Substitutions in an antibody Fv against a Like-Sm ribonucleoprotein core

The target is the Like-Sm ribonucleoprotein core from Thermoproteota.

Target sequence: MSQQRPASPLRVLREARNRVILVKLKDGSEYIGKLELTDGTMNLILSDCVEVDSETMEPKVKYGRVLIRGSMVVFVSVDYELYGKLPEVSGA

Starting Fv, numbered sequentially along each chain: VH: QVQLVQSGAEVKKPGSSVKVSCKASGGSFRDYYMHWVRQAPGQGLEWIGRIFPVGGWVNYNQKFKGRATITADKSTSTAYMELSSLRSEDTAVYYCARLLNLKSLVLGYWGQGTLVTVSS VL: QIQLTQSPSSLSASVGDRVTITCSASSSSKYFYWYQQKPGKAPKAWIYYISNLVSGVPSRFSGSGSGTDYTLTISSLQPEDFATYYCQQMSRSSYTFGGGTKVEIK

Here is the predicted structure of the unmutated complex.
């Protein structure tokens, strides 16, 4: 099922689902989280979301699962340095 | 009283892989990056990378890209570093390390080190 | 990528001497640190943010920085100070150590 919209930015973002992304908001704050969902207005649902210090990338506040309104987003890094998987413990 | 305890020494053949573990206790595993640093005999310290356990994101020193894999298991408070395609130059003591705290950002907690020897 | 050039690579000194170790960085940053390491042991955090001593570090140690040049100074060397000292700098997602300075007994 093809996406109707001329959606280079939106398609790039949708293709980042289940990946860890970095998001910068208009107030200068930065967040790292796993992209669960996005929509046509760039609203984002992130899981394991953490606000980070913009200079050091050190964690500041753990938010868990959040909605970020698309109107607040300055940019999204979809190639933010990638993953982690949580390991299967030891055995397998 | 954070403690980091690493797996024991390993002897490996060239071309194989090694996976070193680092179990954290006495502090929040979930709130800090776990770093990996190595030191070849008679040489300096070399940063390999870090992982944030909650989200699983990792940053690597470019030198190790494609060979190092850093992972974490939150349920056991254990981080892992796997290095593949081993060469004799990979003979080193491998350390895990964590920040002392978020105010100083200095690496204040270190594991005891794991000697990995790569020889034919 | 941050580059750190540490000098000298080694030095010999006597107990009581004043010792100065230098580290030059490719860029200036307050996120600059020193570590002490003794043979067979993991490194110990020693100085953070250029000049702040980690708790338990003796006051004979000091750190300073000007521009991209950083120093660690020991005002009166003691027997327990014979070790290798590493500078380290961080950026957003990158960590770099200097090559180390070995302080040996003369």
């Amino acid at each position: 099922m093809s996406q109707q919209r001329p959606a280079s930015p939106l398609r790039v973002l949708r293709e980042a689902r289940n990946r860890v992304i970095l998001v910068k908001l208009k107030d200068g704050s930065e967040y790292i989280g796993k992209l669960e969902l996005t929509d046509g207005t760039m609203n984002l649902i992130l899981s394991d979301c953490v606000e980070v210090d913009s200079e050091t990338m050190e964690p500041k506040v753990k938010y868990g699962r959040v909605l970020i309104r698309g109107s607040m987003v300055v940019f999204v890094s979809v190639d933010y340095e990638l993953y982690g998987k949580l390991p299967e413990v030891s055995g397998a | 009283q954070v403690q980091l305890v690493q797996s024991g020494a390993e002897v490996k053949k060239p071309g194989s892989s090694v996976k070193v573990s680092c179990k954290a206790s006495g502090g929040s595993f979930r709130d800090y990056y776990m770093h990996w640093v190595r030191q070849a005999p008679g040489q300096g310290l070399e940063w390999i990378g870090r992982i944030f356990p909650v989200g699983g994101w990792v940053n690597y020193n470019q030198k190790f890209k494609g060979r190092a894999t850093i992972t974490a298991d939150k349920s056991t408070s254990t981080a892992y570093m796997e290095l593949s395609s081993l060469r004799s130059e990979d003979t080193a003591v491998y350390y895990c390390a964590r920040l002392l705290n978020l105010k100083s950002l200095v690496l204040g907690y270190w594991g005891q080190g794991t000697l990995v020897t790569v020889s034919s | 990528q941050i580059q750190l050039t540490q000098s000298p690579s080694s030095l010999s000194a006597s107990v009581g001497d004043r010792v100065t170790i230098t580290c030059s960085a490719s860029s200036s940053s307050k996120y600059f640190y020193w570590y002490q390491q003794k043979p067979g042991k993991a490194p110990k955090a020693w100085i953070y943010y250029i000049s702040n001593l980690v708790s338990g570090v003796p006051s004979r140690f000091s750190g300073s920085g000007s521009g991209t040049d950083y120093t660690l100074t020991i005002s009166s060397l003691q027997p327990e100070d014979f070790a290798t000292y590493y500078c380290q700098q961080m950026s957003r997602s990158s960590y770099t150590f200097g090559g180390g300075t070995k302080v040996e007994i003369k």

All structures and binding effects described here are computed predictions rather than measurements.

What does light R92->M do, given that the arginine forms a salt bridge with target E30, hydrogen-bonds to the target S54 backbone and rests against target M57? Computed binding falls sharply, and the starting Fv remains the working design. The mutant cannot be placed reliably, but methionine's inability to replace those polar contacts is a likely cause.

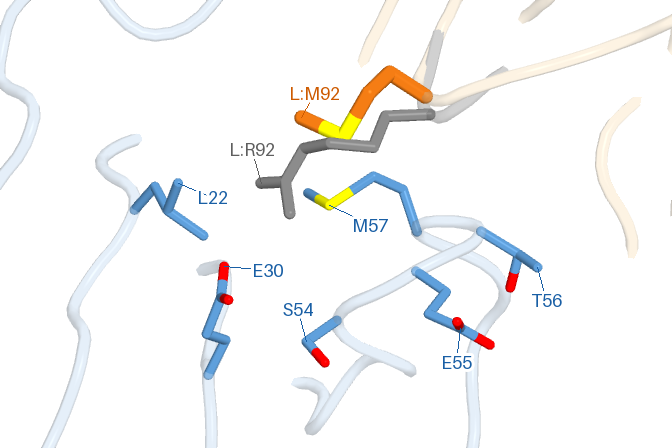
Light R92->M, overlaid on the earlier pose near target E30, S54 and M57, with the old side chain gray, the new one orange and target residues blue. Only one of the repeated predictions is pictured each time, with dashes for its possible hydrogen bonds; the text counts only contacts that most of the models share.

Heavy P53 has no lasting target contact, and light S91 only grazes target E55 and T56. How does heavy P53->A + light S91->P fare? It is predicted to bind far more weakly and yields no dependable pose. The old contacts do not explain this, though removing or adding a proline could reshape either loop.

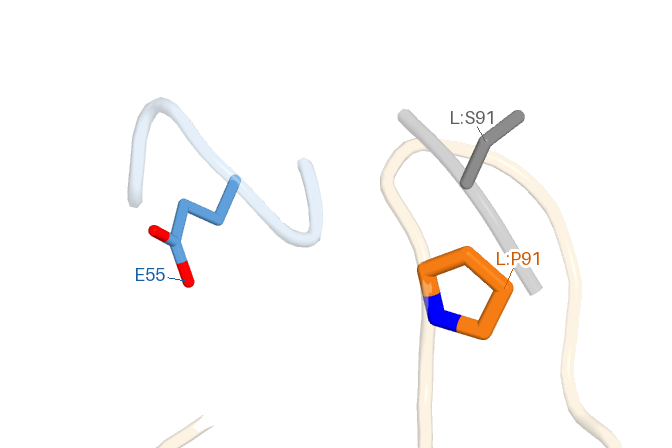
Light S91->P beside target E55.

What follows from heavy R50->I + heavy V58->L, where the arginine pairs with target E58 and the valine lies against target Y83? The pair is expected to reduce affinity greatly, and its placement is uncertain. Losing the salt bridge is a plausible reason, but neither substitution is tested alone.

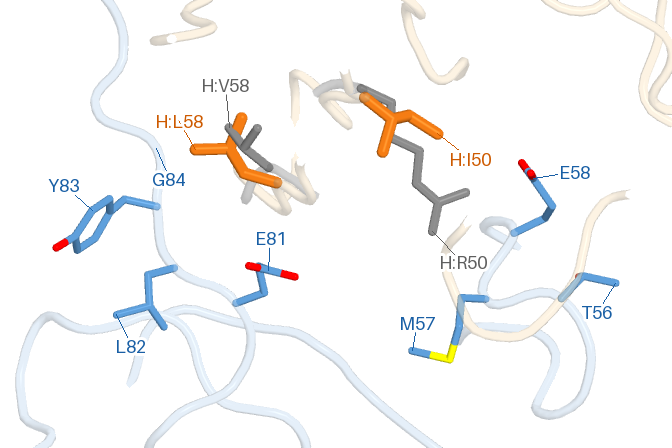
Heavy R50->I + heavy V58->L, overlaid on the earlier pose near target E58 and Y83.

Heavy L105 touches target T56 and E58, while heavy P53 has no steady partner. Does heavy P53->I + heavy L105->K alter binding? Computed binding is about level, and the mutant is not kept. The pose shifts and heavy V54 leaves target D48, but lysine keeps the leucine's contacts, perhaps through its long hydrocarbon stem. Heavy I53 also finds no steady partner, and proline appears dispensable there.

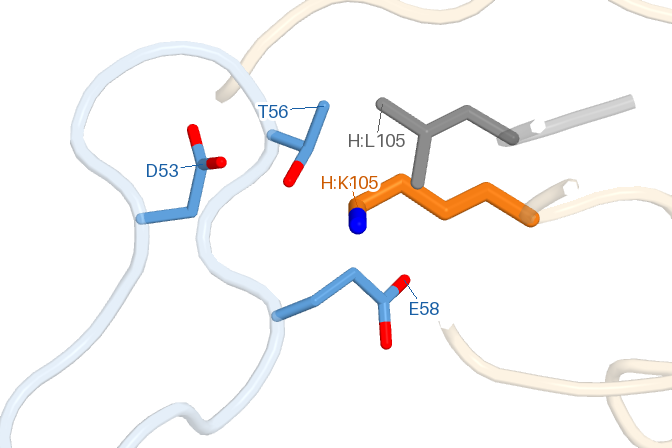
Heavy L105->K with target D53, T56 and E58.

Heavy R30, in CDR-H1, sits near target K62, another positive residue. What is the effect of heavy R30->D? Computed binding goes up, and this becomes the working design. In the shifted pose, aspartate only brushes target K62, so the gain probably owes more to relieved repulsion than to a new contact.

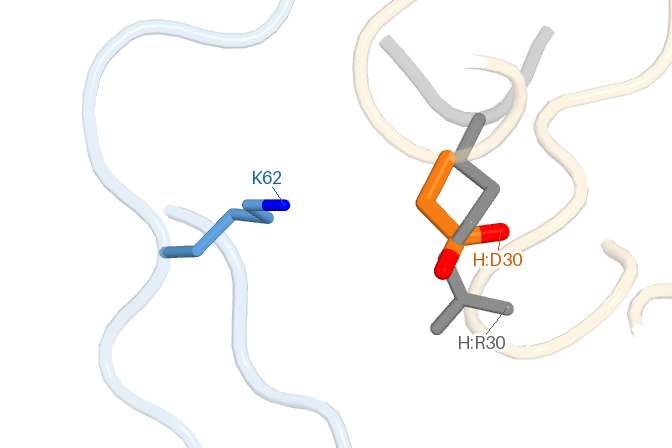
Heavy R30->D beside target K62.

What about heavy D31->M + light S93->F, replacing an aspartate salt-bridged to target K62 and a serine with no regular contact? This mutant is predicted to bind more weakly. Methionine lies against target P59 and K62, and phenylalanine against target M57 and Y80. Heavy D30 takes up a bridge to target K62, while heavy W57 loses target V50. The missing negative charge may outweigh the added packing, although the two substitutions are not separated.

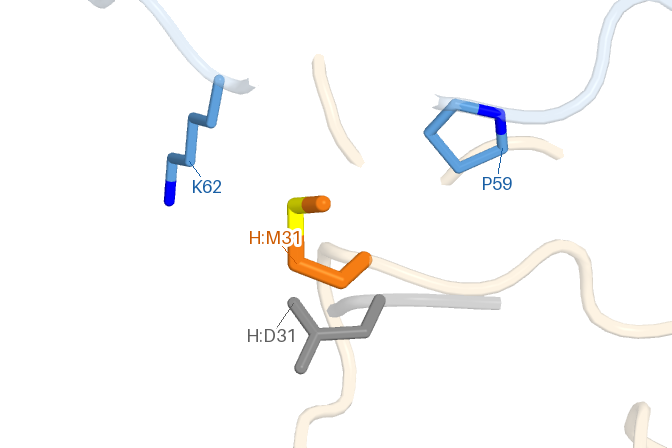
Heavy D31->M with target P59 and K62.

Heavy W57, in CDR-H2, now contacts target I32, V50 and Y80, and light M90, in CDR-L3, contacts target T56. How does heavy W57->Y + light M90->R compare? It is expected to enhance affinity greatly, and both substitutions join the working design. Tyrosine settles against target V20, I32, G33 and Y80 and hydrogen-bonds to the backbone of target S47 and D48. Arginine hydrogen-bonds to the target T56 backbone and forms a salt bridge with target E58. Each adds polar bonds to packing, so both may contribute.

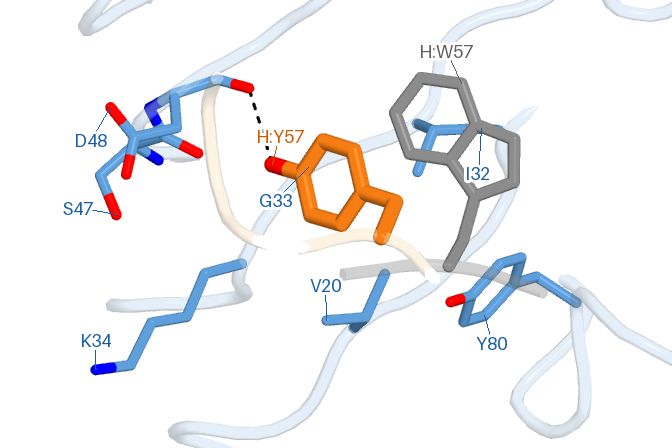
Heavy W57->Y among target V20, I32, G33, S47, D48 and Y80.

With that tyrosine in place, and light R92 engaging target E30, S54, M57 and Y83, what does heavy Y57->N + light R92->M do? Computed binding goes down. Asparagine retains only target V20 and I32, while methionine touches target M57, K85 and P87. New contacts elsewhere, including heavy K65 with the target L82 backbone, apparently cannot repay the lost aromatic packing, hydrogen bonds and salt bridge.

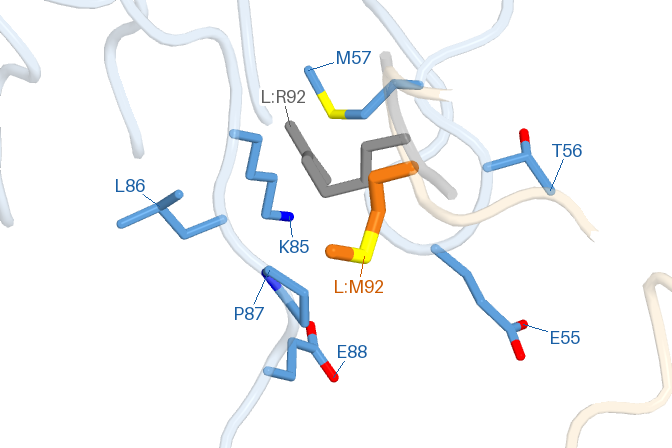
Light R92->M near target M57, K85 and P87.

What happens with light R90->Q, at the arginine that bonds to the target T56 backbone and pairs with target E58? The mutant is predicted to bind much more weakly. Glutamine preserves the backbone hydrogen bond but loses target E58. Since neighboring light-chain residues actually gain contacts, the salt bridge looks like arginine's main contribution.

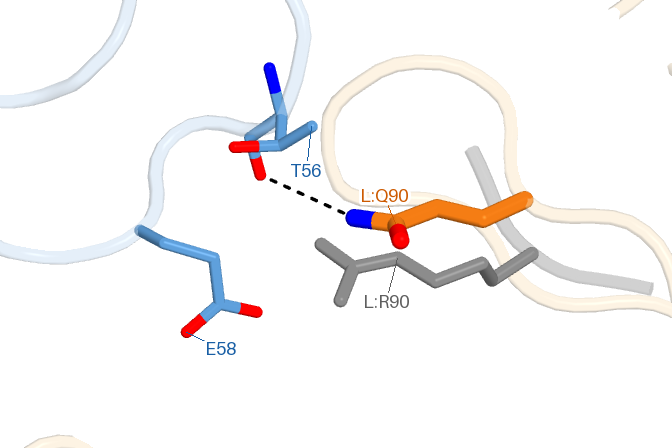
Light R90->Q with target T56 and E58.

Heavy G55 skims target D48, and heavy Y57 both covers the patch around target I32 and bonds to the backbone of target S47 and D48. Where does heavy G55->K + heavy Y57->F lead? Computed binding drops steeply. Lysine gains a salt bridge and a backbone hydrogen bond with target D48, but the pose moves, and phenylalanine keeps only packing with target V20, I32 and Y80. The missing hydroxyl, the long lysine or both could be responsible.

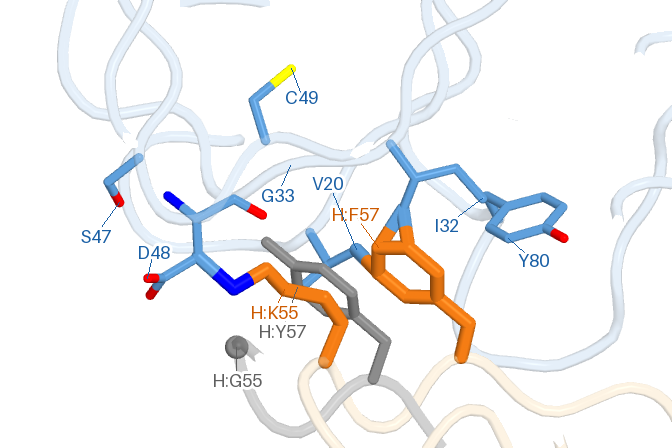
Heavy G55->K + heavy Y57->F near target V20, I32, S47, D48 and Y80.

Heavy L99, in CDR-H3, leans on target E58. How does heavy L99->D fare? A large reduction in affinity is expected. The pose shifts, and the new carboxylate lies near that of target E58, which suggests repulsion.

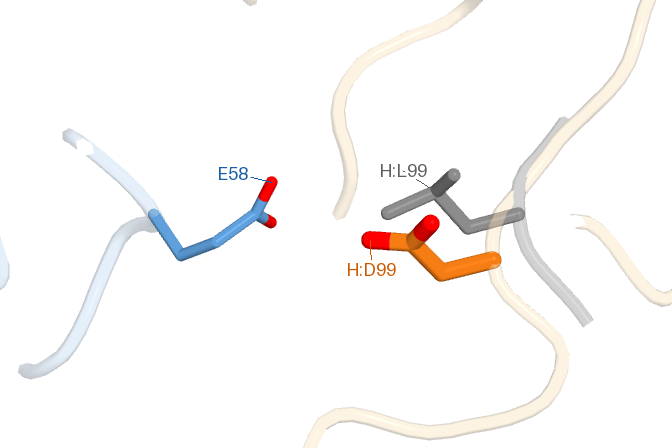
Heavy L99->D beside target E58.

What comes of heavy Y33->W, where tyrosine hydrogen-bonds to the target M57 backbone and touches target E58 and P59? Predicted affinity is essentially unchanged, so tyrosine stays. Tryptophan keeps the hydrogen bond and packs against target L82 instead, apparently an even trade between aromatic hydrogen-bond donors.

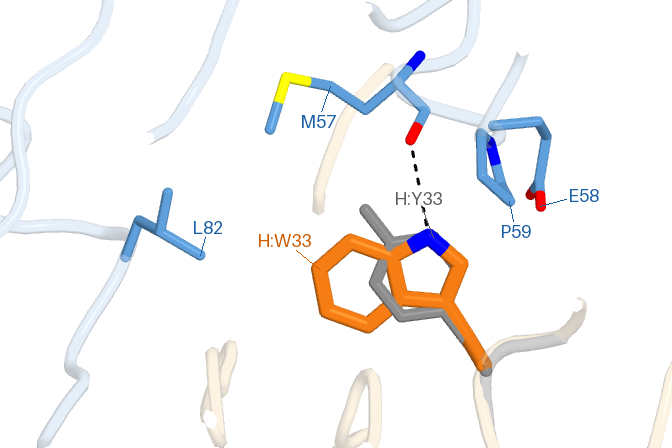
Heavy Y33->W near target M57, E58, P59 and L82, with the old binder overlaid on the new pose.

Light S93 now makes only glancing contact with target E81. Does light S93->L matter? Computed binding holds roughly steady, and the serine is retained. Leucine reaches target M57 and E81, but this extra packing seems to add little.

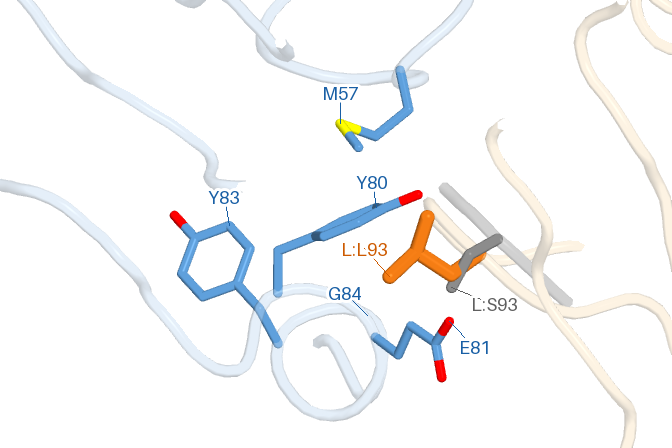
Light S93->L near target M57 and E81.

How does heavy D31->I perform, at the aspartate paired with target K62? It is predicted to bind far more weakly. Isoleucine merely touches that lysine, and heavy D30 bridges to it instead. The pose shifts, heavy Y33 loses target P59, and heavy Y57 loses target G33 and D48 while gaining target M57. Together with the earlier methionine mutant, this suggests that a neighboring acid cannot stand in for heavy D31.

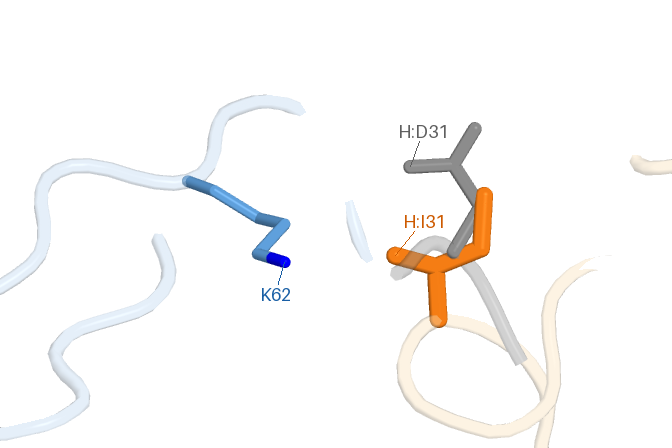
Heavy D31->I beside target K62.

What does heavy G55->P do, at the CDR-H2 glycine that scarcely reaches target D48? The mutant is predicted to bind more tightly and becomes the working design. Proline nestles against target V20, I32 and G33, heavy D30 bonds to target K62, and heavy Y33 gains packing with target M57. In exchange, heavy Y57 gives up target G33 and D48, and light Y95 loses its hydrogen bond to target E58. A compact nonpolar ring probably suits this patch and may also stiffen the loop.

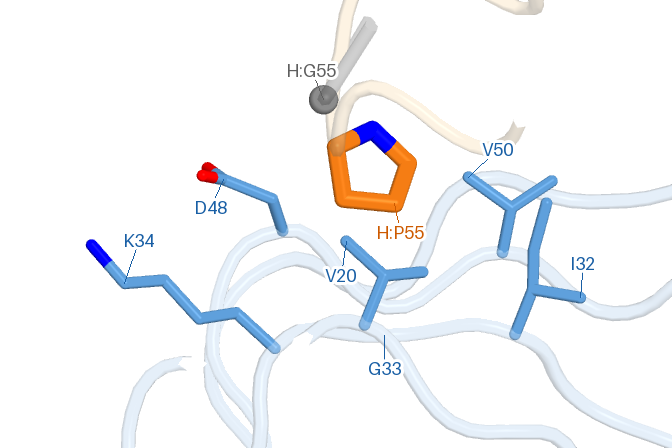
Heavy G55->P among target V20, I32, G33 and D48.

The best design overall carries heavy R30->D + heavy G55->P + heavy W57->Y + light M90->R. It has a confidently modelled interface and is predicted to bind far more tightly than the starting Fv.

Its sequence: VH: QVQLVQSGAEVKKPGSSVKVSCKASGGSFDDYYMHWVRQAPGQGLEWIGRIFPVPGYVNYNQKFKGRATITADKSTSTAYMELSSLRSEDTAVYYCARLLNLKSLVLGYWGQGTLVTVSS VL: QIQLTQSPSSLSASVGDRVTITCSASSSSKYFYWYQQKPGKAPKAWIYYISNLVSGVPSRFSGSGSGTDYTLTISSLQPEDFATYYCQQRSRSSYTFGGGTKVEIK

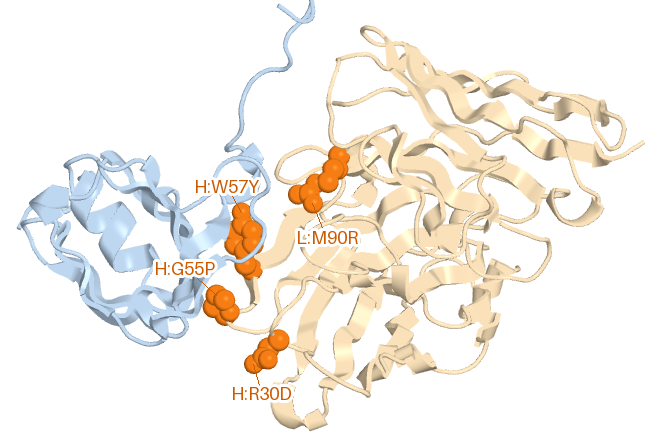
The whole final complex, with the target pale blue, the binder pale orange and side chains that differ from the start as orange spheres.

The predictions favor a binder that matches this target's local charges. Target E58 is best met by arginine at light 90 and probably heavy 50, and target E30 by arginine at light 92. Target K62 calls for aspartate at heavy 30 and 31. The strand surface around target V20 and I32 favors proline at heavy 55 and probably tyrosine at heavy 57, though that position only ever changes alongside another. At heavy 33, either tyrosine or tryptophan can bond to the target M57 backbone.

The predictions disfavor an acid near target E58, a positive charge near target K62, and neutral replacements at heavy 31, light 90 or light 92. Proline at light 91 and lysine at heavy 55 warrant caution, although each appears only in a double mutant. Extra hydrophobic bulk at light 93 brings no evident computed benefit.